The starting design is an antibody Fv that rests its three heavy-chain loops against a mostly helical face of its target, a beta-galactosidase sequence.

Target: MAKMSAKEMSLRAIELYYEGKHDELETILDALRERAPKTHRRTVEHLDSIIHDNAMLDVIGEIELW

Starting design: VH: QVQLQESGPGLVKPSETLSLTCTVSGGSMISVLQSWGWIRQPPGKGLEWIGSISSYGFTYYNPSLKSRVTISVDTSKNQFSLKMNSMTAADTAVYYCARIDVPKPTSRFQRGRLYFAYWGQGTLVTVSS VL: QSALTQPPSVSGAPGQRVAISCTGSSANIGAGYDVHWYQQLPRTAPKLLIYGNSNRASGVPDRFSGSQSGTSASLVITGLQPEDEADYFCQSYDSSLRADVFGTGTKVTVL

A model of the two together, with the target as the first chain:
Amino acid sequence: MAKMSAKEMSLRAIELYYEGKHDELETILDALRERAPKTHRRTVEHLDSIIHDNAMLDVIGEIELW
Amino acid sequence: QVQLQESGPGLVKPSETLSLTCTVSGGSMISVLQSWGWIRQPPGKGLEWIGSISSYGFTYYNPSLKSRVTISVDTSKNQFSLKMNSMTAADTAVYYCARIDVPKPTSRFQRGRLYFAYWGQGTLVTVSS
Amino acid sequence: QSALTQPPSVSGAPGQRVAISCTGSSANIGAGYDVHWYQQLPRTAPKLLIYGNSNRASGVPDRFSGSQSGTSASLVITGLQPEDEADYFCQSYDSSLRADVFGTGTKVTVL
């Protein structure tokens, strides 16, 4: 079931993006949206930033502080 | 199969605002891995990216046009739109909407970049008094 | 100056090979950003041809291939056919302009 924290789900989403596992990425984001809407929004915002600005290292470091 | 269709007026007066809508059919717009874009092409000339919007509302604009452009999305209607202020004759062009896809990363040494996977048929916008 | 420069035209007889260059800079192709290619048949919208430097879009014949080296990219058409007569545009991202940029375009003429 849900054994990951919202923070861990967010970090896993970033990993899934870089692994190219797009179906798994959408699945974990759907689950995150229902469990932790604020964390979901921040995660989507960071993924969008990565996709457009390639700022991966800064995003991962920030999520660790959440 | 995803299809995109532009709609809006074909004639705009100088200094007025262009307003176009793109209707997306054949699929949901909700994905972090897709964005929605506007591109224009003056008759007989090349292509210019205007801007894009993610399904979650994050906008990206060509800096050369940013001061006059607003792009919005309504995923419940499967639509996204373009407004461009202060139109001049230089803005006469065919306007295209497009779905923007994210490539799968292939290595850390190669930066994947967004590409325009599907295009609408285009709509000519003429700026004339 | 355009961020991505292409020859205005190239031509070949049916069955021949043509190549279209896309010349960029350290701010775009040279920074490692992918190059994509689009075909625009007369009076039609552009269509994705090649993405991620060398991947053919669905339905694109093997005679189209793309490559990238240094600050430039190339689209090669082998076995040139009359239906290949079109305009071809490359596209990438430019970090100095902070914009997606298209090449200047190349008209391919089949003789």

Binder residues are marked HC (heavy chain) or LC (light chain) and numbered sequentially along each chain; unmarked residues are the target's. HC Val32 and HC Leu33 cover a patch including Tyr17, Leu25, Leu29 and Leu47. CDR-H2 lays aromatic rings along the helix from Val44 to His52, while CDR-H3 reaches Tyr18, His22 and Ile51.

Each candidate is compared with the parent, the best design so far. All structures and outcomes here are computed predictions, untested by experiment.

## Candidate 1

What does HC p.Tyr56Leu/p.Lys104Gln do? It gives a predicted loss. HC Leu56 keeps the contact with Val44 and adds Glu45. HC Gln104 hydrogen-bonds to the Glu19 backbone but leaves His22, and HC Val32 trades Leu29 for Val44. Either substitution could be responsible.

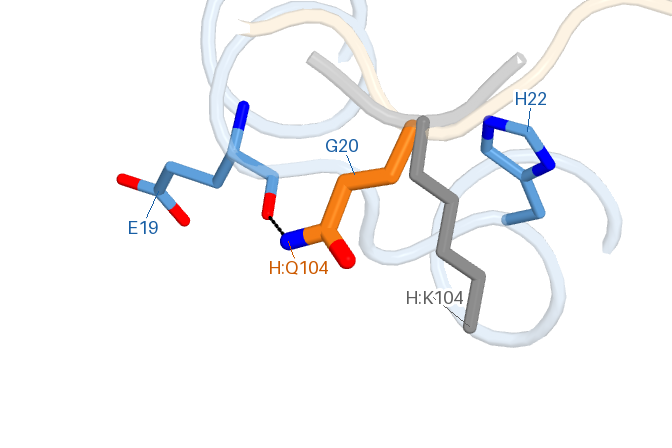
HC p.Lys104Gln near Glu19, Gly20 and His22, with the old side chain gray, the new one orange and target residues blue. Throughout, dashed lines are the polar contacts of just the one model drawn; the text counts only contacts that most of the models share.

## Candidate 2

How does HC p.Val32Phe/p.Tyr56Phe fare? A loss is predicted, and the binder cannot be placed reliably. A ring may be too bulky for the spot among leucines that HC Val32 occupies, though losing the HC Tyr56 hydroxyl could also matter.

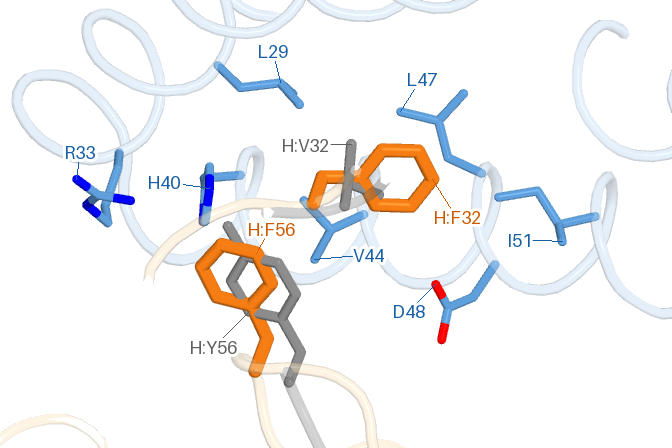
HC p.Val32Phe/p.Tyr56Phe with Leu29, His40, Val44 and Leu47.

## Candidate 3

What follows from HC p.Leu33Phe/p.Arg113Ser? The result is a predicted loss. HC Phe33 touches Tyr17, His22 and Leu25 just as leucine does, while the short HC Ser113 lacks arginine's hydrogen bond to the His52 backbone. That missing bond is a plausible cause, but it is not isolated.

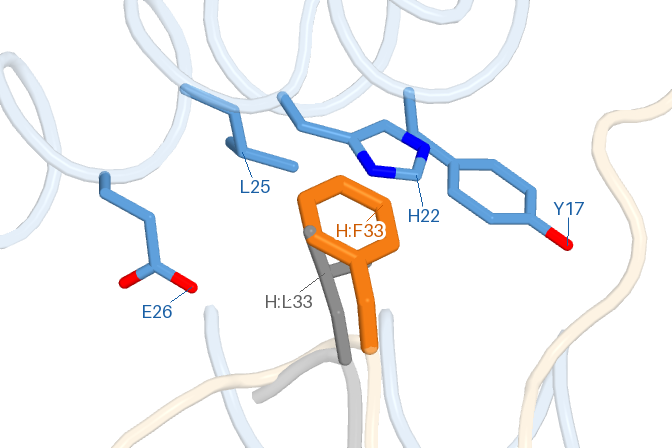
HC p.Leu33Phe beside Tyr17, His22 and Leu25.

## Candidate 4

Does HC p.Phe58Lys/p.Val102Tyr help? It brings a predicted loss, with no dependable pose. Lysine might seem suited to Glu45 and Asp48, but it removes the ring lying against them. Tyrosine may also crowd the place where HC Val102 meets Tyr17 and Ile51.

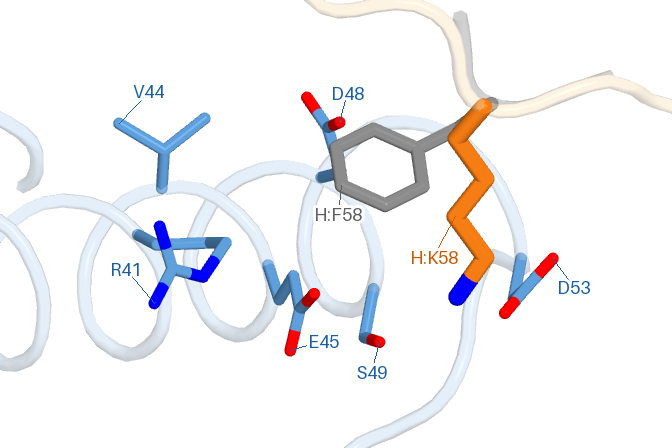
HC p.Phe58Lys near Val44, Glu45 and Asp48.

## Candidate 5

What happens with HC p.Val32Glu? The predicted loss is large, and the binder's placement becomes uncertain. Valine nestles against Leu25, Leu29 and Leu47. A carboxylate there would probably shed water without finding a compensating partner, and nearby Glu26 may repel it.

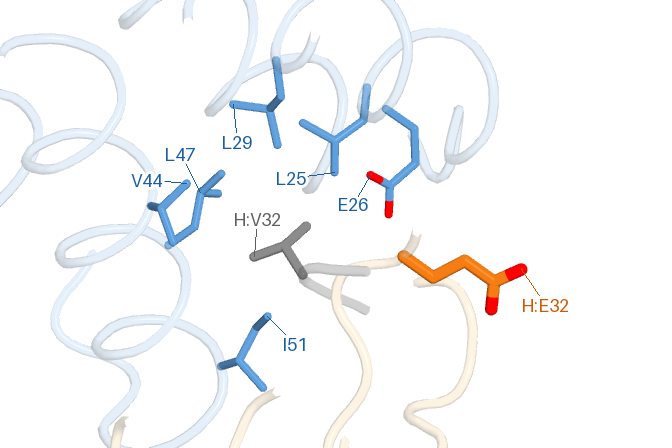
HC p.Val32Glu overlaid on the parent's pose, among Leu25, Glu26, Leu29 and Leu47.

## Candidate 6

How does HC p.Tyr60Trp compare? The prediction is about level, so the parent stays. Tryptophan still lies against Asp48 and His52 but lacks tyrosine's hydrogen bond to Asp48. HC Ser54 now bonds to Asp48, HC Tyr56 reaches His40 and HC Phe58 reaches Arg41, which may compensate.

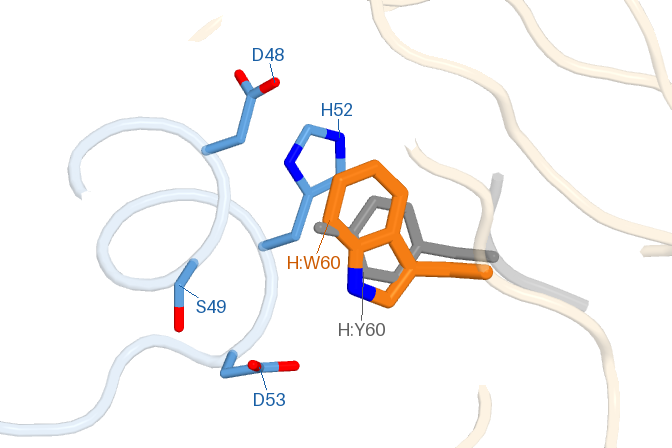
HC p.Tyr60Trp beside Asp48 and His52.

## Candidate 7

What comes of HC p.Leu33Ser/p.Leu114Arg? Together they give a predicted loss. The small, polar HC Ser33 gives up leucine's packing on Tyr17 and Leu25, and HC Lys104 leaves His22. HC Arg114 stays on Ile51 and hydrogen-bonds to His52. Thinner hydrophobic cover may explain the result.

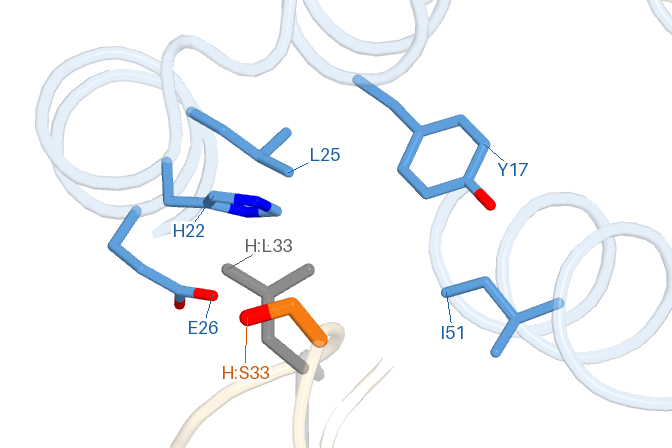
HC p.Leu33Ser with Tyr17, His22 and Leu25.

## Candidate 8

Does HC p.Ser54Ala/p.Pro105Lys help? It yields a predicted gain and becomes the parent. HC Ala54 only grazes Asp48, like the serine before it, and HC Lys105 loses proline's contact with Tyr18 without finding a steady partner.

Elsewhere, HC Leu33 gains Glu26 and HC Tyr56 gains His40, while HC Lys104 leaves Gly20. The binder may be settling slightly differently, but neither substitution can be credited alone.

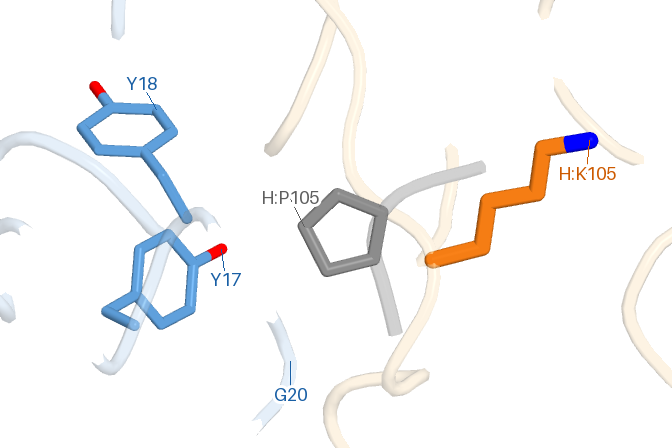
HC p.Pro105Lys near Tyr17, Tyr18 and Gly20.

## Candidate 9

What does HC p.Lys104Asn do? It produces a predicted loss. Lysine's packing against His22 gives way to a hydrogen bond with the same residue. Lysine's long chain, or its positive charge near an acidic target, may be worth more than that bond.

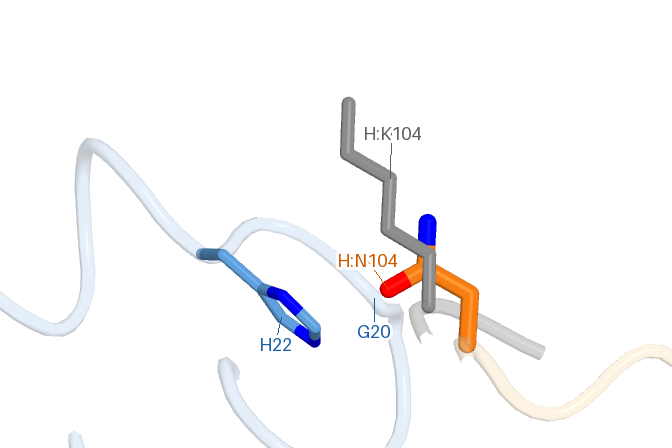
HC p.Lys104Asn beside Gly20 and His22.

## Candidate 10

How does HC p.Gln34His/p.Lys104Asn fare? Again a loss is predicted. Neither glutamine nor histidine at HC position 34 holds a target contact, and HC Asn104 repeats its bond to His22. The asparagine, already unfavorable alone, is the likelier cause.

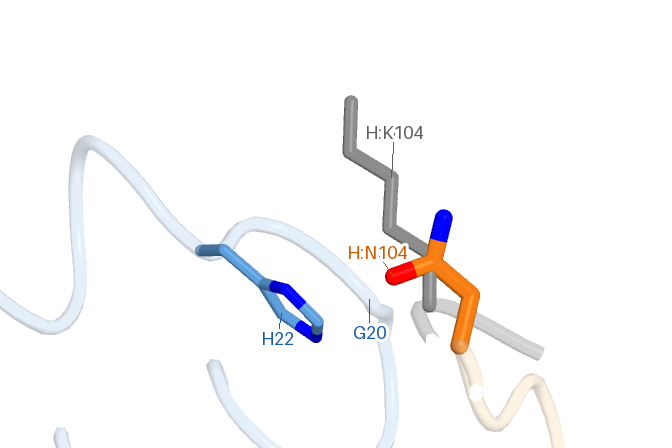
HC p.Lys104Asn with Gly20 and His22.

## Candidate 11

What about HC p.Phe58Tyr/p.Lys104Asn? This pair also shows a predicted loss. HC Tyr58 keeps Asp48 but drops Glu45, and HC Asn104 rests on His22 without the hydrogen bond. Every candidate so far that replaces HC Lys104 falls behind, suggesting that the lysine matters.

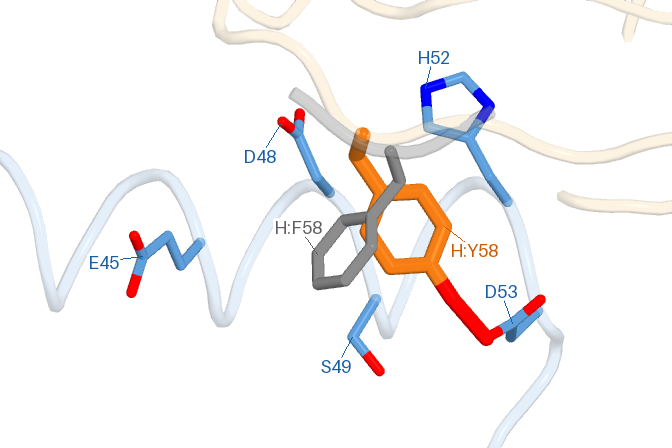
HC p.Phe58Tyr near Glu45, Asp48 and His52.

## Candidate 12

What happens with HC p.Pro103Ala? A gain is predicted, and the substitution is carried forward. Both residues merely brush His22, but neighboring HC Lys104 recovers its contact with Gly20. Removing proline's backbone constraint may let CDR-H3 seat that lysine better.

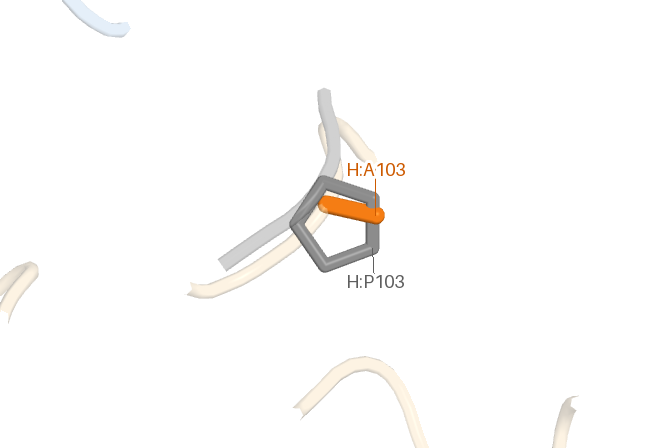
HC p.Pro103Ala, with no target residue close enough to draw.

## Candidate 13

How does HC p.Phe58Leu/p.Arg108Tyr compare? It is predicted to be roughly neutral and is not kept. HC Leu58 retains Asp48 but loses Glu45. HC Tyr108 presses on Tyr18 and Met56, whereas arginine only skims Tyr18 and Asp58, and HC Val32 adds Asp48. The changes may offset each other.

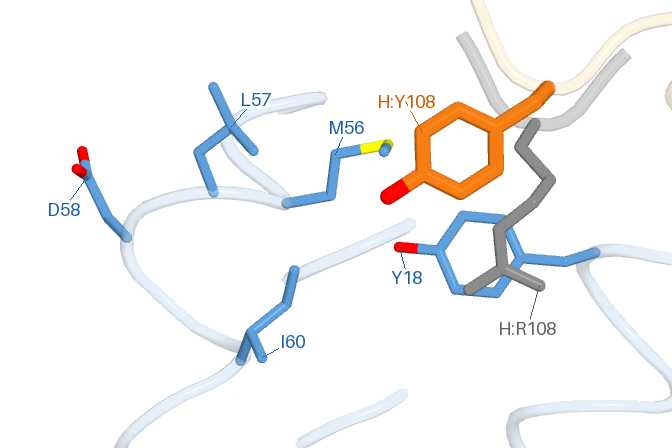
HC p.Arg108Tyr near Tyr18, Met56 and Asp58.

## Candidate 14

What follows from HC p.Leu33Lys? A large predicted loss follows, with no reliable pose. In the parent, leucine lies against His22, Leu25 and Glu26. Although Glu26 offers an opposite charge, burying lysine beside Leu25 probably costs more than pairing could repay.

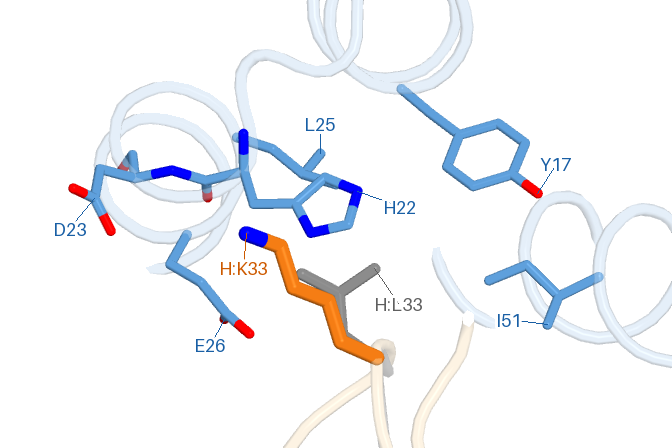
HC p.Leu33Lys overlaid on the parent's pose, near His22, Leu25 and Glu26.

## Candidate 15

Does HC p.Arg111Leu/LC p.Tyr33Lys help? The prediction is essentially unchanged, and the parent stands. HC Leu111 swaps a glancing contact with Asn54 for one with Val59, while LC Lys33 loses tyrosine's light touch on Asn54. Both positions seem peripheral in this parent.

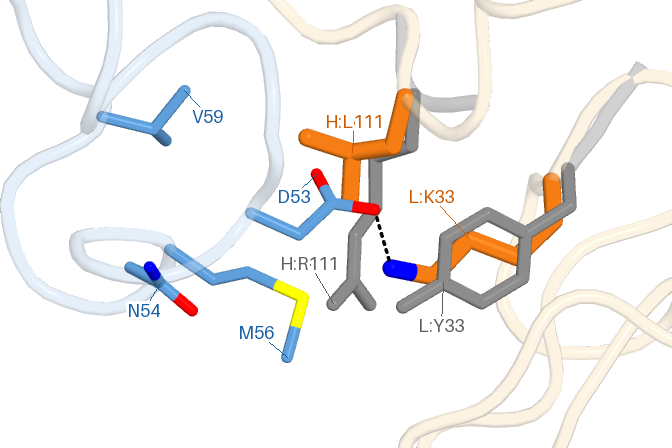
HC p.Arg111Leu/LC p.Tyr33Lys near Asn54 and Val59.

## Candidate 16

What comes of HC p.Gly112Pro/LC p.Asp100Lys? The pair earns a predicted gain and becomes the parent. Glycine hardly reaches Asn54, whereas HC Pro112 sets its ring against Ile51 and may stiffen the loop. HC Val102 gains His22 and LC Tyr93 gains Asn54, though HC Ser35 loses a hydrogen bond to His52.

LC position 100 has no steady target contact before or after. Its charge reversal could still suit the acidic target at a distance, so the credit cannot be divided.

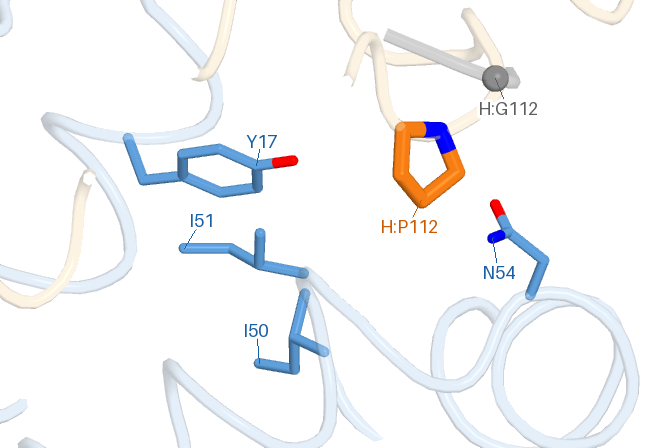
HC p.Gly112Pro near Ile51 and Asn54, with the earlier binder overlaid on the candidate's pose.

## Candidate 17

What does HC p.Gln34His do alone? It makes little predicted difference and is not adopted. Neither side chain engages the target steadily, which supports reading the loss in candidate 10 as the asparagine's doing.

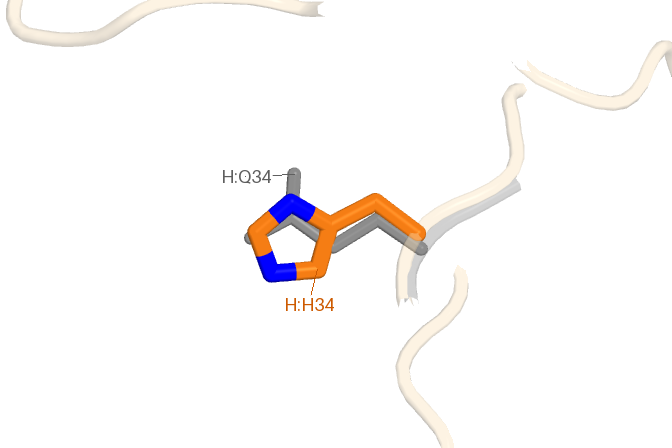
HC p.Gln34His, with no target residue near enough to show.

## Candidate 18

How does HC p.Lys105Gly/LC p.Tyr33Gln fare? It suffers a large predicted loss. In this parent, HC Lys105 lies against Tyr17 and Tyr18, and LC Tyr33 against Asn54. Glycine only grazes Tyr18 and Gly20, and glutamine finds no lasting partner.

HC Leu33 and HC Val102 pick up Tyr17, the latter leaving His22. Lost packing at both substituted sites, and perhaps a looser CDR-H3, could explain the outcome.

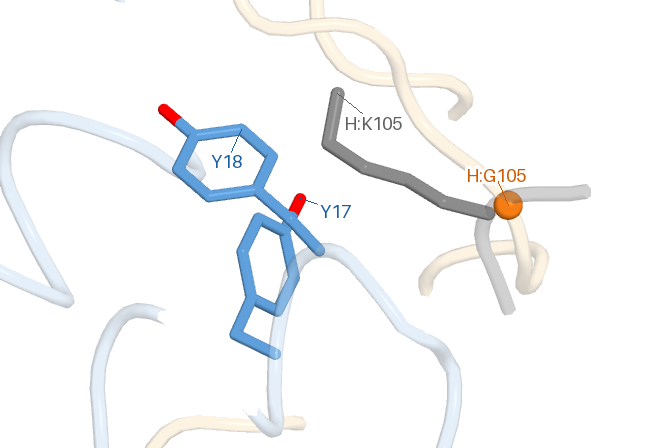
HC p.Lys105Gly beside Tyr17 and Tyr18.

## What the target wants

The best design is candidate 16, a large predicted gain over the start, with a confidently modelled interface. It carries HC p.Ser54Ala/p.Pro103Ala/p.Pro105Lys/p.Gly112Pro and LC p.Asp100Lys.

Final design: VH: QVQLQESGPGLVKPSETLSLTCTVSGGSMISVLQSWGWIRQPPGKGLEWIGSIASYGFTYYNPSLKSRVTISVDTSKNQFSLKMNSMTAADTAVYYCARIDVAKKTSRFQRPRLYFAYWGQGTLVTVSS VL: QSALTQPPSVSGAPGQRVAISCTGSSANIGAGYDVHWYQQLPRTAPKLLIYGNSNRASGVPDRFSGSQSGTSASLVITGLQPEDEADYFCQSYDSSLRAKVFGTGTKVTVL

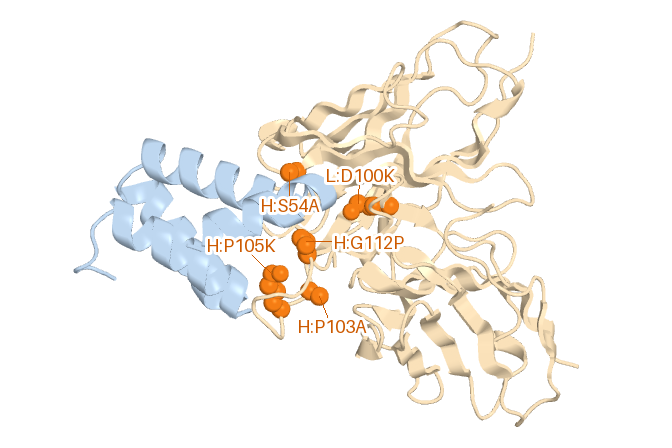
The final complex, with the target pale blue, the binder pale orange and side chains that differ from the start as orange spheres.

The predictions favor compact hydrophobic side chains in CDR-H1: HC Val32 on Leu29 and Leu47, and HC Leu33 on His22 and Leu25, next to the hydrogen bond from HC Ser31 to Glu26. Aromatics at HC positions 56, 58 and 60 cover the helix from His40 to His52, with tryptophan tolerated at 60, and HC Ala54 also meets His52.

In CDR-H3, they favor alanine over proline at HC position 103, followed by long side chains: HC Lys104 on Gly20 and His22, and HC Lys105 on Tyr17 and Tyr18. Nonpolar HC Val102, HC Pro112 and HC Leu114 gather around Ile51, while LC Tyr33 and LC Tyr93 meet Asn54.

Above all, the predictions argue against charge at HC positions 32 and 33. They also disfavor shortening HC Lys104, even for a new hydrogen bond, and removing the packing of HC Lys105 and LC Tyr33 together.